# Substitutions in a nanobody against an archaeal Toprim domain protein

The target was a Toprim domain-containing protein from unclassified Candidatus Bathyarchaeota, possibly a single domain of it.

Target sequence: MPSIYLNRLSKEERRKLEIYRDLESLAYEMNLTLDAVIVEGSHDKATLKSLGFKIPILQVSCGRTFNQIVDDMVEKFKKVAILTDFDEEGERISRKLTELMERGGVKVDSFYRNSFKKLMKEAGLTTLESIYTLKQELFSRT

Starting nanobody (VHH): DVQLQESGGGLVQAGGSLRLSCAASGSISRFNVMGWWRQAPGKEREFVARISNEGFKFLADSVKGRFTISIDSAENTLALQMNRLKPEDTAVYYCFALKLQFYWGQGTQVTVSS

Residues are numbered sequentially along each chain, not by an antibody scheme. All structures and binding effects here were computed, not measured.

The starting design lay across two target helices, one spanning Asn67 to Lys76 and the other Leu100 to Gly104, and the loops following them. CDR1 and CDR3 covered the first helix, while CDR2 met its end and the adjoining loop. The binder's framework residues Trp37 and Trp104 packed on target Arg103, and framework Phe47 on target Gly105. Each variant was built on and compared with the working design, the best one up to that point.

## 1. R50D+S52L

In the binder's CDR2, Arg50 hydrogen-bonded to the backbone of target Val74, Phe77, Gly104 and Gly105, while Ser52 packed on target Glu75. The variant was expected to be a weaker binder and had no reliable pose. Aspartate is short and cannot donate those bonds, a plausible cause, although the leucine may have contributed.

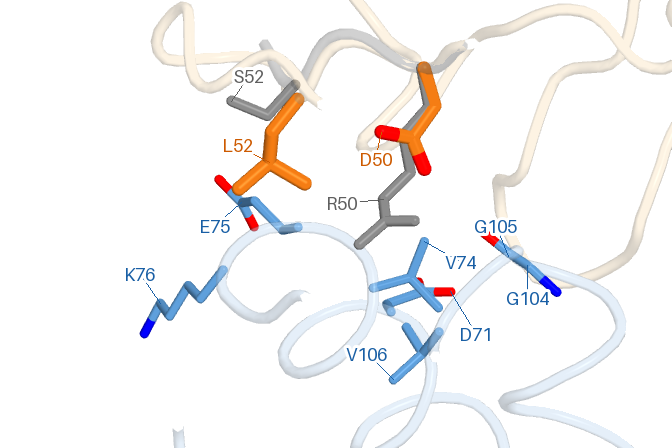
R50D+S52L laid onto the earlier pose near target Val74, Glu75 and Gly104, with old side chains gray, new ones orange and target residues blue. Each close-up shows one of several predicted models, with close polar atoms joined by dashes; the text goes by what most predictions agree on, which may be fewer bonds.

## 2. L98I+L100H+F102T

Three CDR3 residues changed. Leu98 had packed on target Asp71 and Val74, and Phe102 on target Arg103 and Gly104. The binder's Leu100 had touched target Asn67 and Gln68, with backbone hydrogen bonds to Asn67 and Asp71.

A much weaker binder was expected, and its placement was uncertain. Reshaping three nonpolar side chains may have spoiled the loop's fit across both helices.

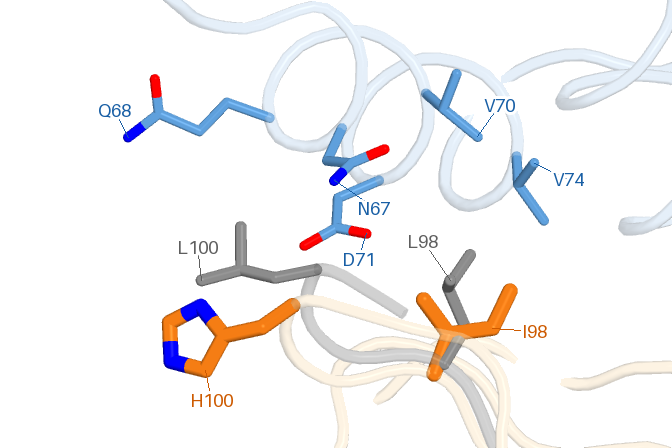
L100H and L98I overlaid on the earlier pose, beside target Asn67, Gln68, Asp71 and Val74.

## 3. R50V+F96T

Valine replaced the binder's Arg50, with its four backbone partners, and threonine replaced CDR3 Phe96, which grazed target Gly104. This pair was expected to make a far weaker binder. No dependable pose emerged. Valine's side chain forms no hydrogen bonds, which may explain the loss, though F96T was not tested separately.

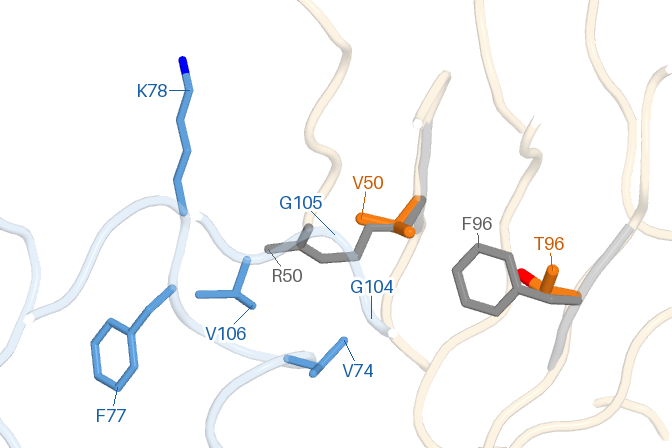
R50V+F96T placed on the earlier pose near target Val74, Phe77 and Gly104.

## 4. S52G+F58L+F102L

The binder's Ser52 had rested on target Glu75, Phe58 on target Lys76, Phe77 and Lys78, and Phe102 on target Arg103 and Gly104. The variant was expected to be a much weaker binder and could not be positioned with confidence. Losing two flat rings may have cost too much packing surface, but no single substitution could be blamed.

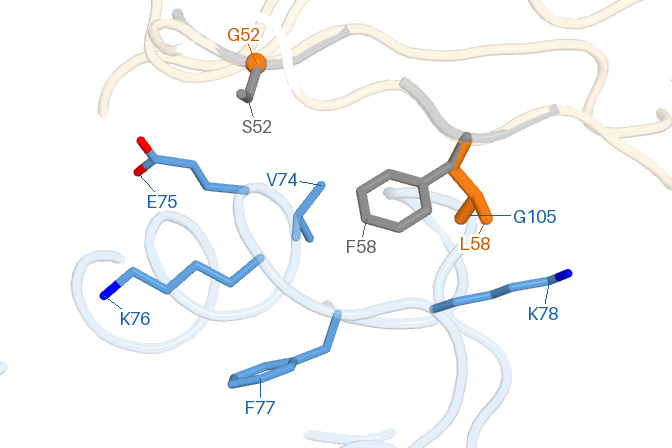
F58L and S52G superimposed on the earlier pose, with target Glu75, Lys76, Phe77 and Lys78.

## 5. E54W

Glu54 in the binder's CDR2 sat close to target Glu75, two negative charges side by side. With tryptophan there, a far weaker binder was expected. The pose was uncertain, leaving no contacts to explain the result. Removing the like charge was evidently not sufficient, and the bulky ring may have fitted poorly.

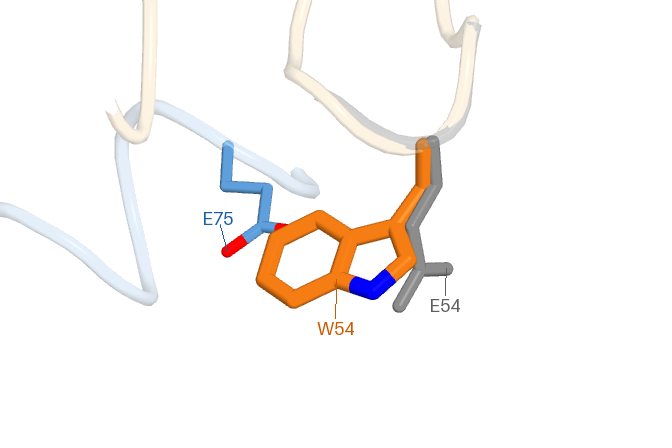
E54W laid onto the earlier pose beside target Glu75.

## 6. N53A

The binder's Asn53, also in CDR2, had no consistent contact with the target. The alanine variant was expected to be about as strong a binder as the working design. Alanine made no steady contact either, suggesting that the amide had contributed little. The starting design remained the working design.

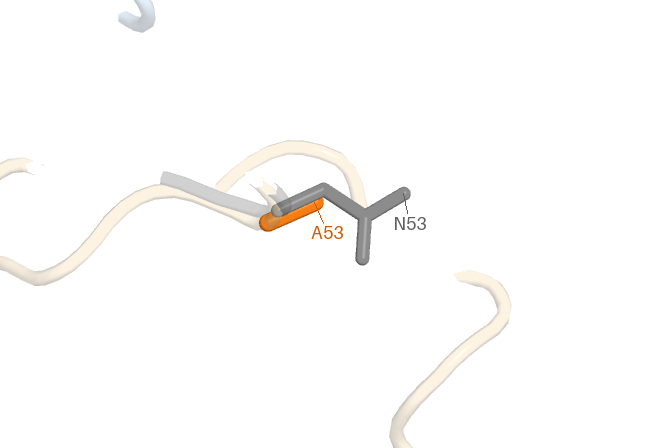
N53A in close-up, with no target residue near enough to be drawn.

## 7. N32S+S52V

Asn32 in the binder's CDR1 packed on target Asp71 and hydrogen-bonded to target Glu75, against which the binder's Ser52 also lay. The variant was expected to be a much weaker binder, with no trustworthy pose. Serine may have been too short to replace asparagine, or branched valine may have crowded Glu75.

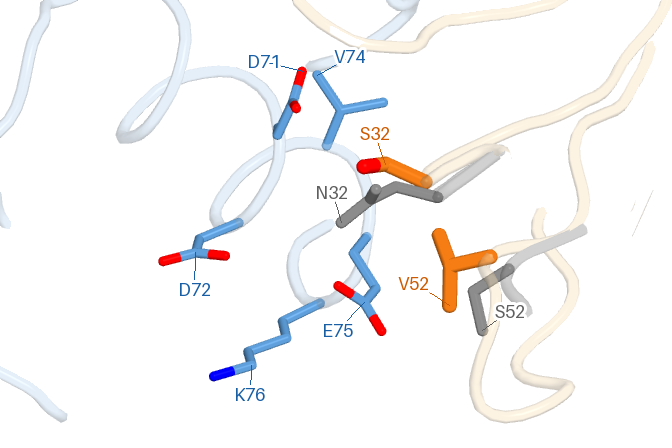
N32S+S52V overlaid on the earlier pose near target Asp71 and Glu75.

## 8. E54K+L100N+F102N

Lysine replaced the binder's Glu54, next to target Glu75. Asparagines replaced its Leu100, which lay on target Asn67 and Gln68, and its Phe102, on target Arg103 and Gly104.

The expectation was a far weaker binder, and its position was unresolved. Two small polar side chains probably could not supply CDR3's packing, which would have masked any benefit from reversing the charge.

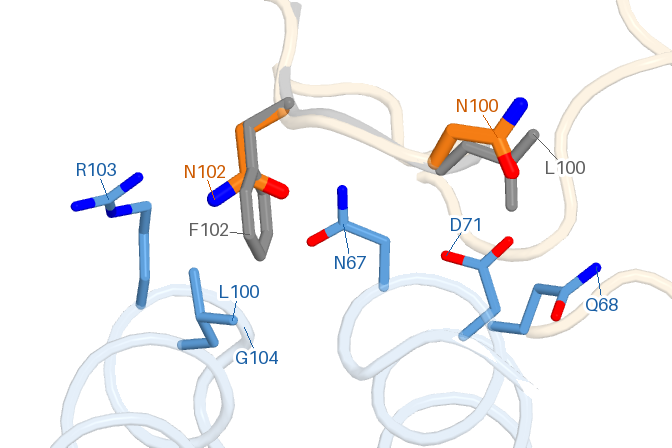
L100N and F102N placed on the earlier pose, with target Asn67, Gln68, Arg103 and Gly104.

## 9. R50H

Here the binder's Arg50, bonded to the backbone of target Val74, Phe77, Gly104 and Gly105, changed alone. Histidine was expected to give a much weaker binder, and no convincing pose was found.

This tied the loss to position 50 itself. Helix ends expose backbone carbonyl oxygens, and arginine's long, positive side chain can donate hydrogen bonds to several at once. Histidine probably lacked the reach and the donors.

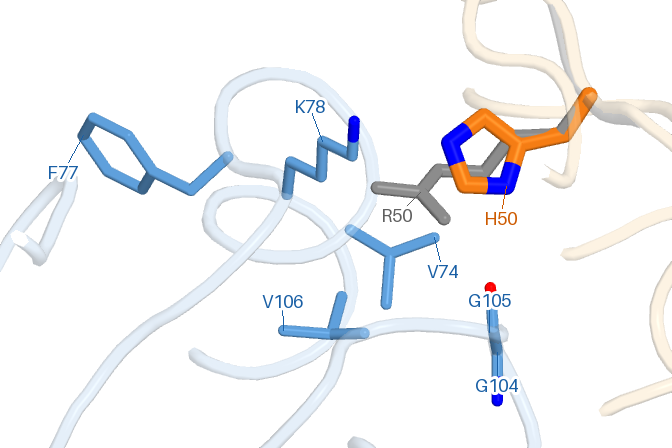
R50H superimposed on the earlier pose among target Val74, Phe77, Gly104 and Gly105.

## 10. I28V+F56K

The binder's Ile28, in CDR1, made no steady target contact, and its Phe56, in CDR2, only brushed target Glu75. The variant was expected to be a stronger binder and became the working design.

Lys56 hydrogen-bonded to the backbone of target Lys76, and the binder's framework Asp61 gained a salt bridge with target Lys78. Val28 stayed out of contact. A positive donor near the helix end seemed the likelier source of the gain, although neither substitution was tested alone.

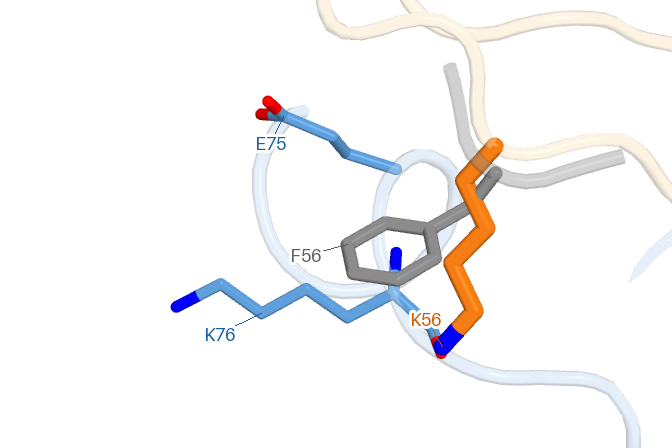
F56K beside target Glu75 and Lys76.

## 11. R50K+L100I

The binder's Arg50 still held its four backbone partners, while its Leu100 packed on target Gln68 and made backbone hydrogen bonds to target Asn67 and Asp71. These two conservative substitutions were expected to yield a far weaker binder.

Lys50 kept three partners but lost target Gly105. Ile100 packed on target Gln68 and Asp71, without either backbone bond. The binder's Leu59 gained a backbone bond to target Lys78, apparently too little to compensate. Lysine's single amino group and isoleucine's branching near the backbone could each have contributed.

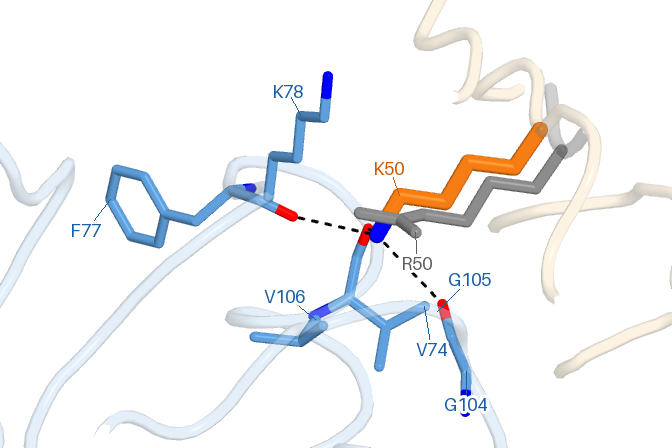
R50K with target Val74, Phe77, Gly104 and Gly105.

## 12. N53Y

In the working design, the binder's Asn53 made only glancing contact with target Glu75. With tyrosine in its place, the nanobody was expected to be a stronger binder, and the substitution was carried forward. Tyr53 had no steady target contact, so the contacts did not explain the gain.

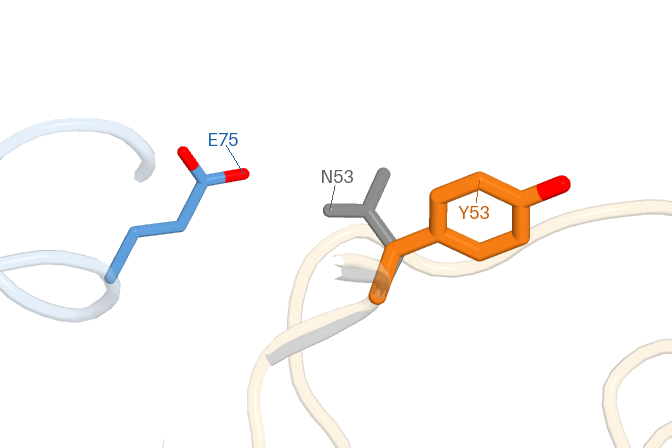
N53Y near target Glu75.

## 13. S52G+E54R+F102Y

The binder's Ser52 packed on target Glu75, and its Glu54 faced the same negative side chain. Its Phe102 lay on target Leu100, Arg103 and Gly104. Expected to be a stronger binder, this variant became the working design.

Arg54 formed a salt bridge with target Glu75, though it also came near the like-charged target Lys76. Tyr102 still packed on Arg103 and Gly104 and added hydrogen bonds to the backbone of target Leu100 and Gly104. Gly52 hardly touched Glu75. Elsewhere in the binder, Tyr53 settled on target Glu75, Leu98 reached target Val70, and Asn32 traded a hydrogen bond to target Asp71 for packing.

Charge pairing and a hydroxyl at the second helix's end were both plausible benefits, but they could not be separated. S52G had also appeared in variant 4, so its own effect remained unclear.

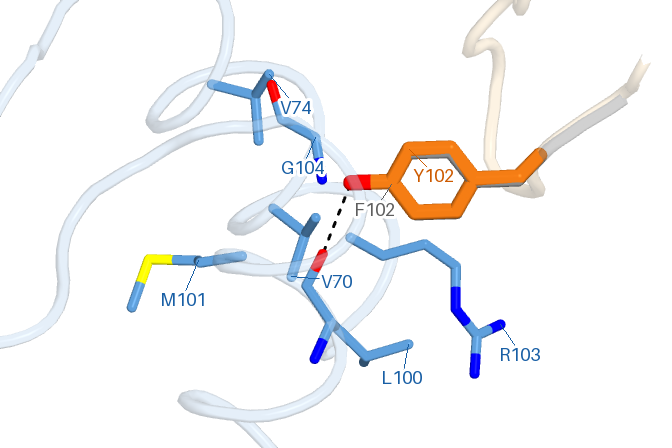
F102Y with target Leu100, Arg103 and Gly104.

## 14. F58N+L100W+Y102L

The binder's Phe58 covered target Lys76 to Lys78, its Leu100 met target Asn67, Gln68 and Asp71, and its Tyr102 bonded to the end of the second helix. The variant was expected to be a much weaker binder and lacked a reliable pose. As in variant 4, the rings at 58 and 102 were both removed, and tryptophan may also have crowded the first helix.

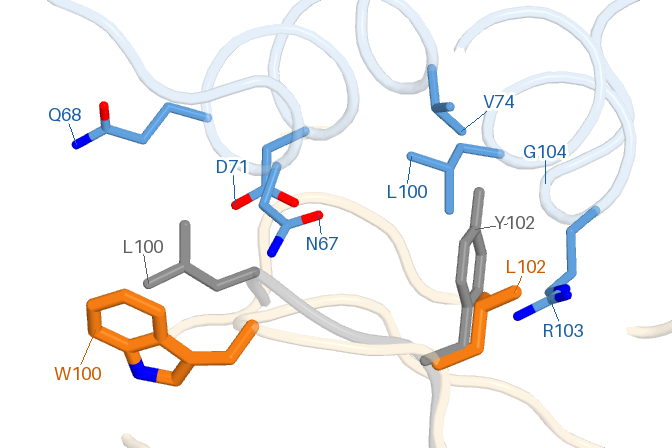
Y102L and L100W laid onto the earlier pose near target Asn67, Asp71, Arg103 and Gly104.

## 15. Y53G

The binder's Tyr53 now packed on target Glu75. Glycine was expected to leave it neither a stronger nor a weaker binder, and was not kept. The backbones of Gly53 and Arg54 both hydrogen-bonded to that glutamate, perhaps offsetting the lost ring.

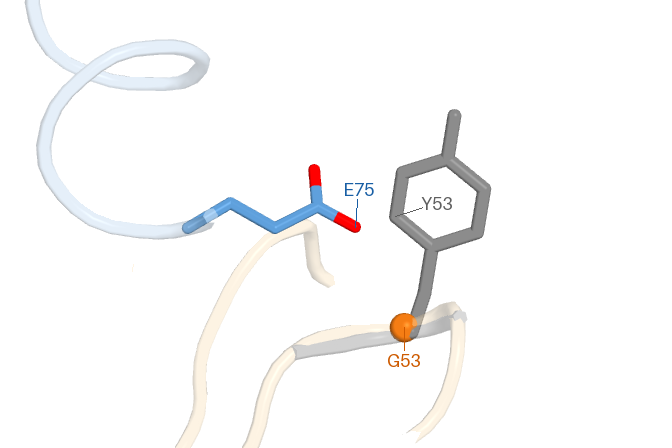
Y53G beside target Glu75.

## 16. Y102R

The binder's Tyr102 packed on target Arg103 and Gly104 and bonded to the backbone of target Leu100 and Gly104. Arginine alone was expected to make a far weaker binder, with no dependable pose. Although it can donate hydrogen bonds, it lacks the aromatic ring and would bring positive charge near target Arg103. Either could explain the result.

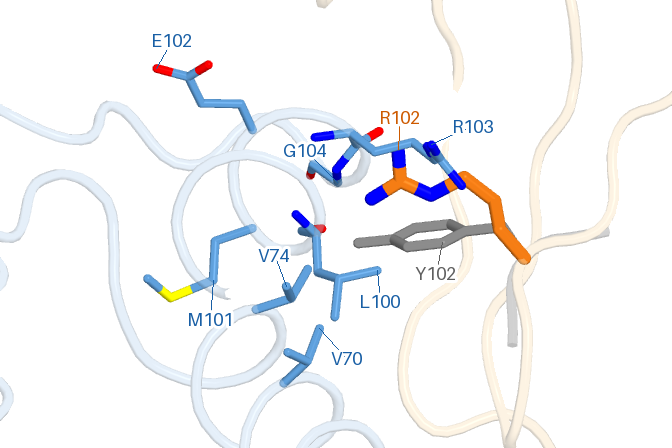
Y102R overlaid on the earlier pose near target Leu100, Arg103 and Gly104.

## 17. Y53R

Arginine replaced the binder's Tyr53, which lay against target Glu75. A binder of about equal strength was expected, so tyrosine stayed. Arg53 only skimmed Glu75, forming no salt bridge, while the backbone of the binder's Arg54 bonded to it. Position 53 appeared tolerant of very different side chains.

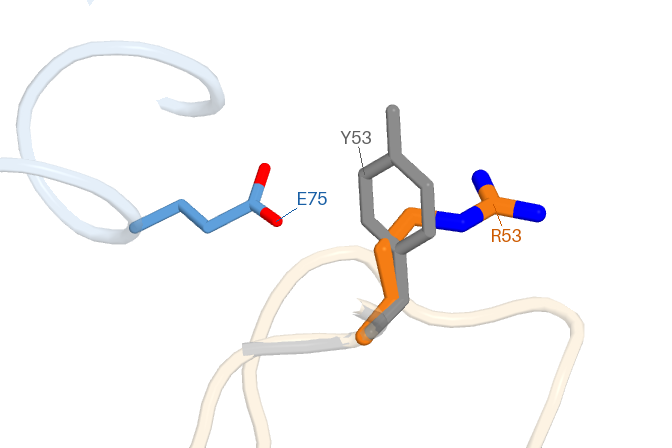
Y53R near target Glu75.

## The final design and what the target wants

The best design was variant 13, carrying I28V+S52G+N53Y+E54R+F56K+F102Y. It was expected to be a far stronger binder than the starting design, and its interface was modelled with confidence.

Final sequence: DVQLQESGGGLVQAGGSLRLSCAASGSVSRFNVMGWWRQAPGKEREFVARIGYRGKKFLADSVKGRFTISIDSAENTLALQMNRLKPEDTAVYYCFALKLQYYWGQGTQVTVSS

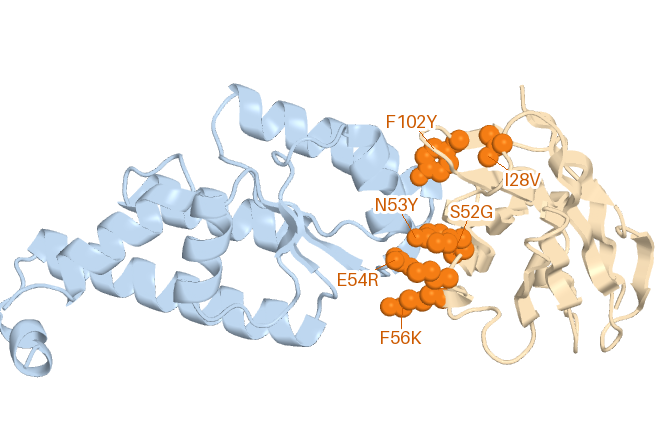
The final complex, with the target pale blue, the binder pale orange and side chains that differ from the start as orange spheres.

The predictions favored hydrogen-bond donors aimed at the exposed backbone where the two target helices end. The binder's Arg50 was central, and every variant replacing it fared worse, though only histidine was tested alone. Lys56 and Tyr102 added bonds of the same kind. Arg54 opposite target Glu75 and Asp61 opposite target Lys78 supplied complementary charges. The substitutions at 54, 56 and 102 were favored only as parts of combinations.

Around these polar contacts, the predictions favored keeping the binder's packing residues: Phe58 on the target's Lys76 to Lys78 stretch, Leu98 and Leu100 along the first helix, and an aromatic ring at 102 beside target Arg103. The evidence for 58, 98 and 100 came from combined substitutions. The binder's Val33, Trp37, Phe47 and Trp104 also lined the interface but were never varied, while position 53 allowed the most freedom.

The predictions argued against shorter side chains at binder position 50, tryptophan at 54, arginine at 102, and combinations that stripped rings or leucines from the contact surface.